# Tuning a nanobody against a Rap1a immunity domain protein

An aspartate stood out in this binding site, a charged residue on a helix among largely nonpolar neighbours. It belonged to the target, a Rap1a immunity protein domain-containing protein from Azonexaceae. All structures and outcomes here came from computed predictions, not from binding measurements.

Target sequence: MKHLACLIALLLASSAHAYSGKELREDCQAAEAFFAQKKHTDPYDSVKSARCISYIAGFADGYAVGDYLSDKVGVKLNAFCLPAEGDMSFRLVRAVQAQLDRQPPNSSANTAATVAAALSNAFPCTETLERKK

Starting nanobody: QVQLVETGGGLVQAGGSLRLSCAASGNISTGFVMGWYRQAPGKQRELVAAIFAFGAKLYADSVQGRFTISRDNAKNAVYLQMNSLTPEDTAVYFCNAKRFGAPPDDDEGDYWGQGTQVTVSS

The two are predicted to dock like this:
């Protein structure tokens, strides 16, 4: 019983699925309907809309936490610069949708890498390259 | 321009609780990381807790499990619930608003409150 329970727990852990780029694409299409305020759809979503928004929000907070931790040892992250104004959720989702529109529909790109590329393209930190010495 | 005002400090017995509040005047967008820092006499200011734009939280090891940071964007406020206080928690507590994940050396800057004294007696 105990050894079987341990084997089952290991098997269940190994079967976890990472959030795919295809799932992100589909979920963010649902989120677009909310942000575009299409009157024929539920403005507060579906599970799909919530997954898109929550994934991107978690990515952005994770990046900001990483920047905070790196700053303590003198390293500043500058792959992209999160926007200061406006509805951040809306702006980040729009950036991700633009990136997905640039990618092949069957892309095997990692979901986190896709979000990183989206934010890097939409919110570059060009000021660092132009700063005076 | 942003001003931060802390309230809720005071004197409390060890084992007791306090709730600090930080009210922001001005436009604190979701892009700011809100934090609580503390400074005891003769010591460097240290992070106590931070809350990020979408709800991620960091805590100093010394307060993990005892303190809770929370944010109310509608009220433009940040809170620090402090439980199981010890004399080592005695310090001036400062509210902070700072951009992380933004360009270095930007003029949005670091905003700090005036601080509120927390004194924990044994």
């Amino acid at each position: 019983m105990k050894h079987l329970a341990c084997l089952i727990a290991l098997l269940l852990a190994s079967s976890a699925h990472a959030y795919s780029g295809k799932e992100l694409r589909e979920d963010c299409q649902a989120a677009e309907a909310f942000f575009a305020q299409k009157k024929h759809t539920d403005p507060y979503d579906s599970v799909k809309s919530a997954r898109c928004i929550s994934y991107i929000a978690g990515f952005a907070d994770g990046y900001a936490v990483g920047d905070y931790l790196s700053d303590k040892v003198g390293v500043k992250l500058n792959a992209f610069c999160l926007p200061a104004e406006g509805d951040m959720s809306f702006r980040l989702v729009r950036a991700v949708q633009a990136q997905l529109d640039r990618q092949p529909p069957n892309s095997s790109a990692n979901t986190a890498a896709t979000v990183a590329a989206a934010l890097s393209n939409a919110f570059p930190c060009t000021e660092t390259l132009e700063r005076k010495k | 321009q942003v001003q931060l005002v802390e309230t809720g400090g005071g004197l409390v017995q060890a084992g007791g609780s306090l709730r600090l509040s930080c009210a922001a005047s001005g436009n604190i967008s979701t892009g700011f990381v809100m934090g609580w820092y503390r400074q005891a006499p003769g010591k460097q200011r240290e992070l106590v807790a931070a809350i990020f734009a979408f709800g991620a939280k960091l805590y100093a090891d010394s307060v993990q499990g005892r303190f809770t940071i929370s944010r109310d964007n509608a009220k433009n406020a940040v809170y620090l619930q402090m439980n199981s206080l010890t004399p080592e928690d005695t310090a001036v507590y400062f509210c902070n608003a700072k951009r992380f994940g933004a360009p270095p050396d930007d003029d949005e800057g670091d905003y700090w409150g005036q601080g509120t004294q927390v004194t924990v007696s044994s």

Numbering ran sequentially along each chain, without an antibody scheme. At the start, the binder's CDR2 backbone, from Ala53 to Ala56, hydrogen-bonded to that aspartate, target Asp61. Binder Phe54 lay among target Ala57, Ala60, Met88 and Leu92, while binder Leu47, Phe52 and Leu58 gathered around target Tyr68. Each variant was made from the best design so far, called the parent, and compared with it.

## T30I and A53G

Within the binder, T30I and A53G together decreased predicted affinity. In CDR1, Thr30 had only grazed target Gly86 and Met88, and the larger Ile30 rested against Met88. Gly53 kept the backbone hydrogen bond to target Asp61 but lost alanine's contact with Met88. Glycine may also have loosened the loop, although neither replacement was tried alone. The parent stayed.

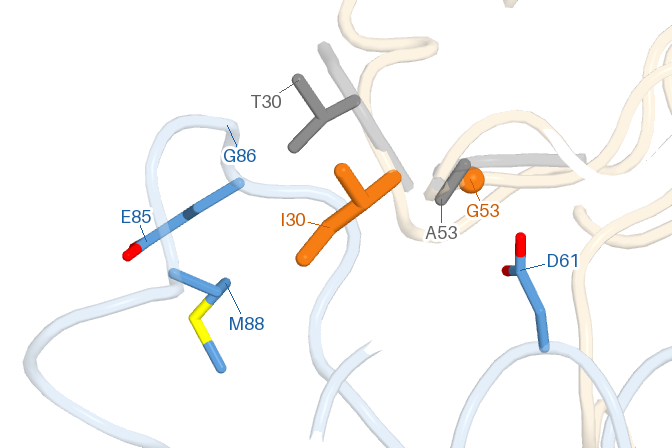
T30I and A53G near target Asp61, Gly86 and Met88, with old side chains gray, new ones orange and target residues blue. Dashes in these pictures mark polar contacts in a single prediction; a bond that most other predictions lack is treated as absent in the text.

## G31K

With G31K, recognition of the target was predicted to continue about unaltered. Binder Gly31 in CDR1 had brushed target Pro83 and Met88. Lysine reached target Ala84, while binder Pro104 lost its contact with target Lys76. Gain and loss may have cancelled, and glycine was retained.

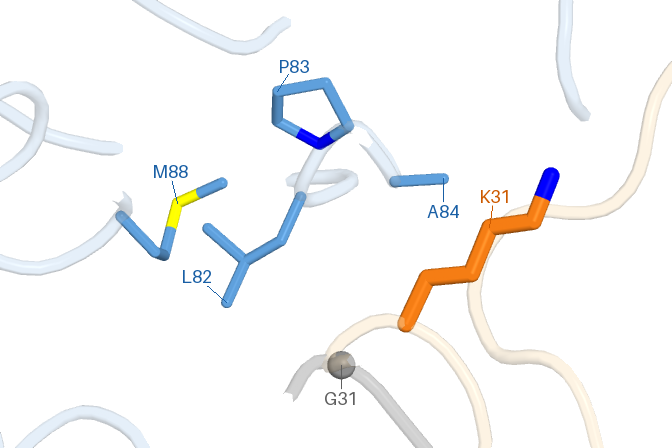
G31K beside target Leu82, Pro83, Ala84 and Met88.

## G101R

Once G101R was introduced, the modelled interaction persisted much as before. Binder Gly101 in CDR3 had made only glancing contacts. Arginine hydrogen-bonded to target Asn78 and lay against Cys81 and Lys76, bringing two positive charges together. That repulsion, along with the loss of binder Pro104's contact with the same lysine, perhaps offset the new bond. The replacement was not kept.

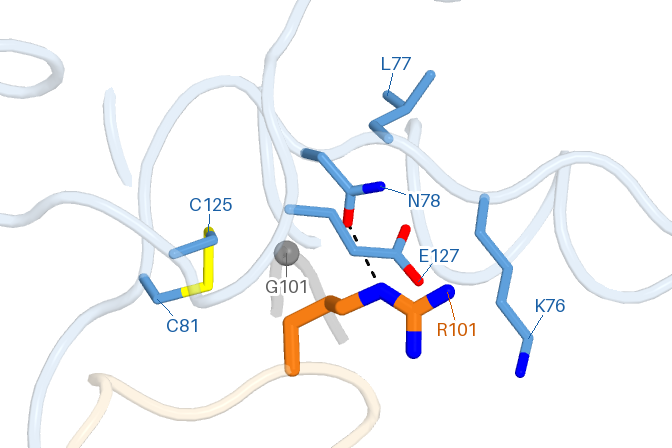
G101R near target Lys76, Asn78 and Cys81, with the old binder overlaid on the new pose.

## G101Y

For G101Y, the computed call was worse. Tyrosine found target Ala64, but binder Phe54 lost its packing against target Met88, as did binder Pro104 against target Lys76. Since arginine had been tolerated here, size alone seemed an unlikely cause. A rigid ring may have been harder to accommodate than a flexible chain. Gly101 remained.

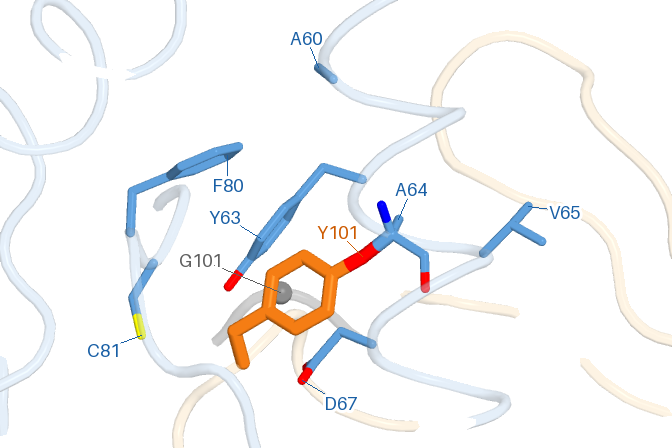
G101Y among target Tyr63, Ala64, Asp67 and Phe80.

## F100R and P103S

The F100R and P103S replacements increased the binder's predicted affinity. In CDR3, Phe100 had rested on target Ala64 and Asp67. In a shifted pose, Arg100 formed a salt bridge with Asp67 and hydrogen bonds to target Asn78 and the Leu77 backbone, despite lying against the positive Lys76. Binder position 103 merely traded a faint contact with target Glu127 for one with Thr126.

Giving the acidic side chain a charged partner was the likelier source of the gain, although the pair was not separated. This variant became the parent.

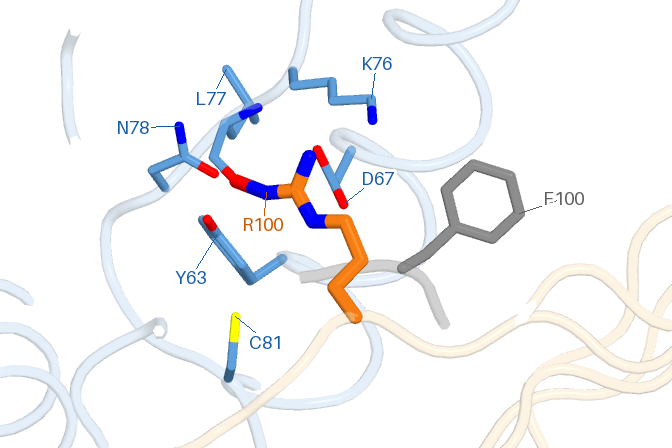
F100R near target Asp67, Lys76, Leu77 and Asn78, with the old binder overlaid on the new pose.

## R100E

With R100E, recognition was expected to deteriorate. The charge reversal removed the salt bridge to target Asp67 and the hydrogen bonds to Leu77 and Asn78. Binder Glu100 settled against target Ala64, near the similarly negative Asp61. This single replacement suggested that the acidic face of the helix preferred a positive partner, and Arg100 was kept.

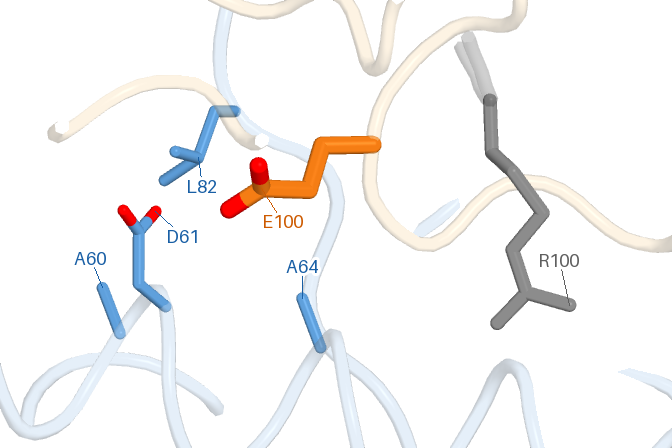
R100E near target Asp61 and Ala64, with the old binder superimposed on the new pose.

## N27Q and F54E

Once N27Q and F54E were introduced, the predicted interaction weakened sharply, and the binder could no longer be placed reliably. Its Asn27 had scarcely reached target Glu85, whereas Phe54 had nestled among target Ala57, Ala60, Asp61, Met88 and Leu92. Putting a carboxylate into that mostly nonpolar pocket, beside an aspartate, was the probable cause, though no dependable structure could confirm it. Both replacements were dropped.

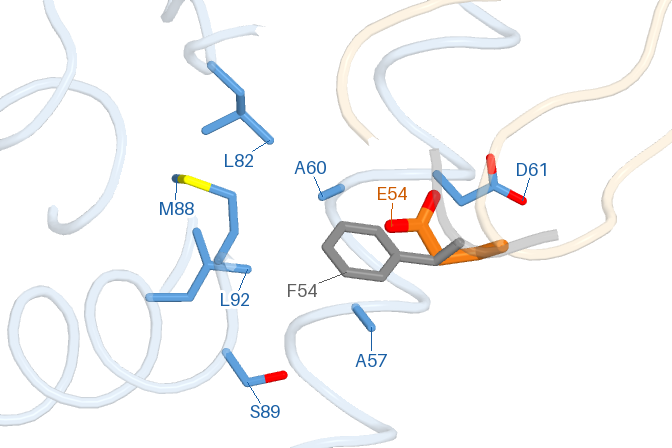
F54E with target Ala57, Ala60, Asp61, Met88 and Leu92.

## A53R

For A53R, the computed call was better. In the parent, binder Ala53 offered only its backbone hydrogen bond to target Asp61. Arginine preserved it, lay along target Met88 and hydrogen-bonded to the backbone of Pro83 and Ala84. Binder Phe54 also gained a contact with target Leu82.

Exposed loop carbonyls are natural partners for arginine, whose length apparently let one residue engage both the target's helix and its adjacent loop. Arg53 was carried forward.

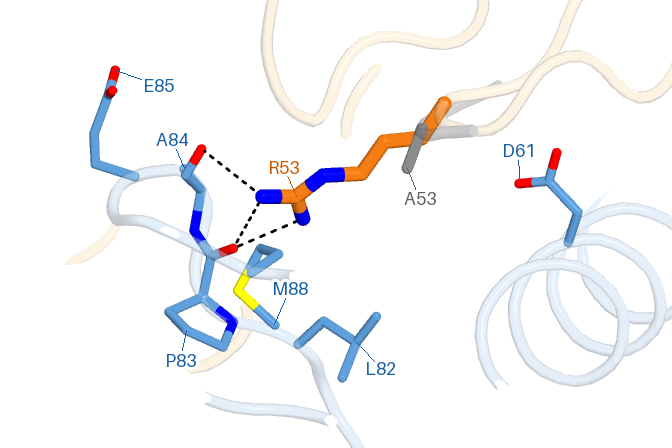
A53R beside target Asp61, Pro83, Ala84 and Met88.

## I28T

Within the binder, I28T did not appreciably alter predicted affinity. Neither residue at this CDR1 position touched the target consistently, which probably explained the indifference to polarity. Binder Lys98 picked up a contact with target Tyr68 without evident benefit, and the parent stood.

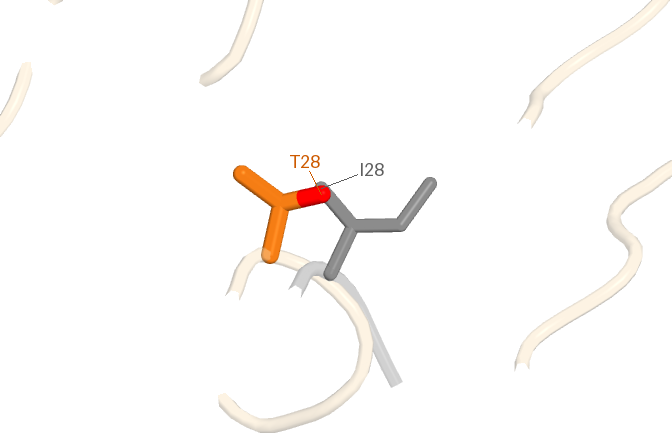
I28T, with no target residue near enough to be drawn.

## F52L and D106Y

With F52L and D106Y, recognition was predicted to deteriorate severely. Binder Phe52 had covered target Ala64, Val65 and Tyr68, while Asp106 in CDR3 had just skimmed target Pro83. One replacement shrank a nonpolar side chain, and the other exchanged a charge for a bulky ring. No trustworthy arrangement of the complex emerged, so the contacts could not show which mattered. Neither was retained.

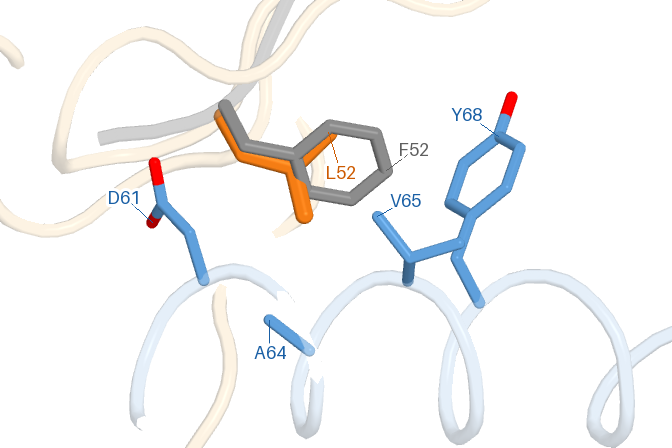
F52L with target Asp61, Ala64, Val65 and Tyr68.

## S103H

After S103H was introduced, the modelled interaction held about steady. Binder Ser103 had lightly touched target Thr126, and histidine made an equally faint contact with target Arg131. The position seemed too peripheral for the ring to matter, and serine stayed.

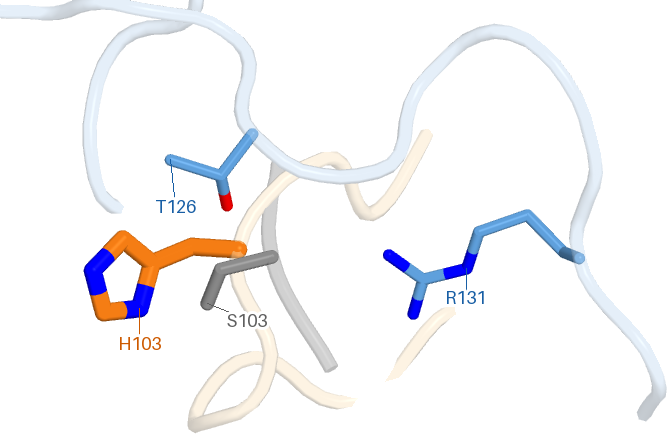
S103H near target Thr126 and Arg131.

## S103D and P104L

For S103D with P104L, the computed call was no real difference. Both binder positions grazed target Thr126 before and after, while binder Thr30 lost a hydrogen bond to the target's Ala84 backbone. This stretch of CDR3 appeared to tolerate both added charge and the loss of proline's rigidity. The parent was unchanged.

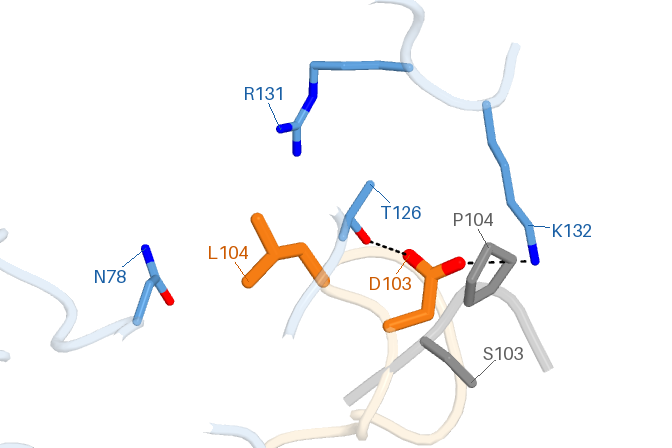
S103D and P104L near target Thr126 and Arg131, with the old binder overlaid on the new pose.

## F54I and S103T

Together, F54I and S103T greatly decreased predicted affinity, leaving the binder's placement uncertain. Its position 103 had tolerated other replacements, so suspicion fell on the loss of Phe54 from the pocket lined by target Leu82, Met88 and Leu92. Isoleucine is nonpolar too, but shorter and branched near the backbone. Taken with the glutamate variant, this suggested that the pocket needed the ring's shape as well as its hydrophobicity. The pair was discarded.

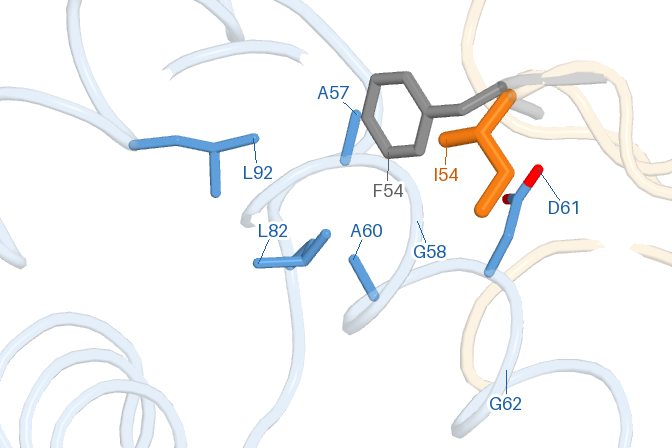
F54I near target Ala57, Asp61, Leu82 and Leu92, with the variant overlaid on the earlier design's pose.

## F52P and L58Y

With F52P and L58Y, recognition was expected to remain about the same. Both binder positions kept contact with target Val65 but left Tyr68. Pro52 now met target Asp61 rather than Ala64, and Tyr58 preserved leucine's contact with target Leu69. Binder Arg53 lost its backbone bond to Asp61, and Phe54 its contact with target Leu82.

Meanwhile, binder Tyr37 and Asn96 engaged target Tyr68, and binder Thr30 met target Ala84, perhaps compensating. A ring at position 52 was thus dispensable in this setting, but the parent was kept.

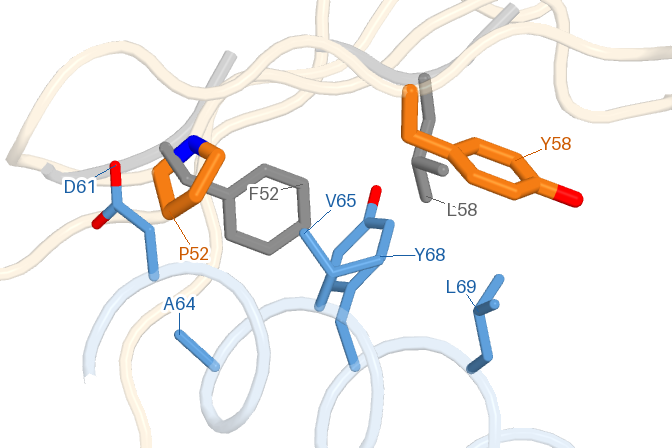
F52P and L58Y beside target Asp61, Val65, Tyr68 and Leu69.

## K57T and K98L

Once K57T and K98L were introduced, the predicted interaction strengthened. Binder position 57 had no lasting target contact in either form. Lys98 in CDR3 had only brushed target Tyr68 and Asp71, whereas leucine settled against Tyr68, a suitable partner for a nonpolar side chain.

Elsewhere, binder Arg99 gained a hydrogen bond to the target's Leu82 backbone, and binder Ser29 took over Thr30's bond to the Ala84 backbone. Binder Arg100 moved its packing from target Lys76 to Asp71. Leu98 offered the more direct explanation, but a contribution from Thr57 could not be excluded. Both were kept.

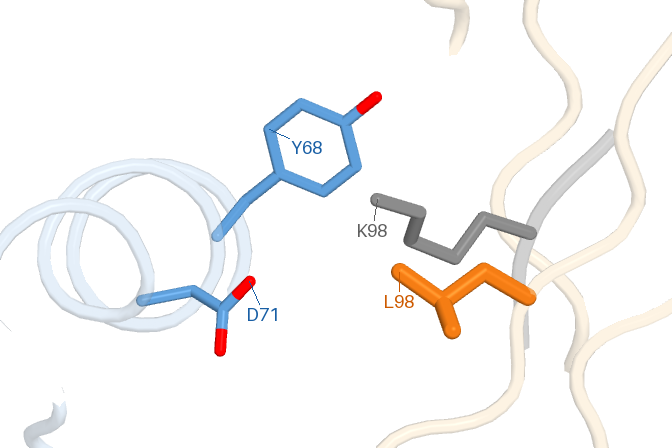
K98L beside target Tyr68 and Asp71.

## The final design and the target's preferences

The best design carried A53R, K57T, K98L, F100R and P103S, and its predicted binding was far better than that of the starting nanobody.

Final sequence: QVQLVETGGGLVQAGGSLRLSCAASGNISTGFVMGWYRQAPGKQRELVAAIFRFGATLYADSVQGRFTISRDNAKNAVYLQMNSLTPEDTAVYFCNALRRGASPDDDEGDYWGQGTQVTVSS

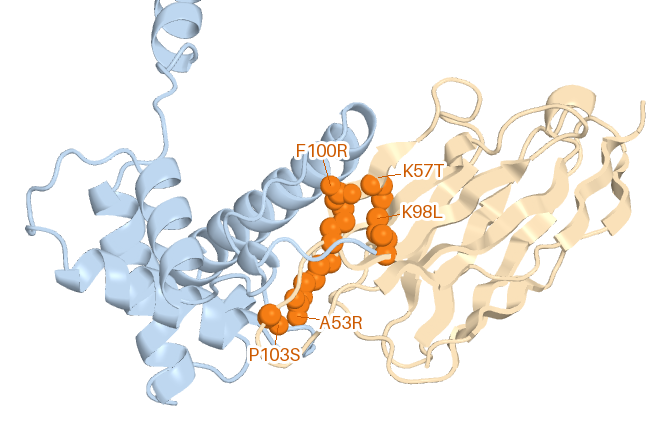
The whole final complex, with the target pale blue, the binder pale orange and side chains that differ from the start as orange spheres.

The predictions favored a CDR2 whose backbone, from position 53 to 56, hydrogen-bonded to target Asp61, with binder Phe54 filling the neighbouring nonpolar pocket. They favored arginine at binder position 53, reaching the target's Pro83 backbone, and at position 100, where it ended in salt bridges with target Asp67 and Asp71. Around target Tyr68 they favored a largely nonpolar cover, supplied by binder Val33, Leu47, Ala50, Phe52, Leu58 and Leu98, with a hydrogen bond from Tyr37.

The replacements tried at binder positions 28, 31 and 104, and those of Ser103, made little predicted difference. The clearest things to avoid were a negative charge at 100 and tyrosine at 101. Paired replacements also argued against glycine at 53, against combining Leu52 with Tyr106 and, most consistently, against giving up the aromatic ring at 54.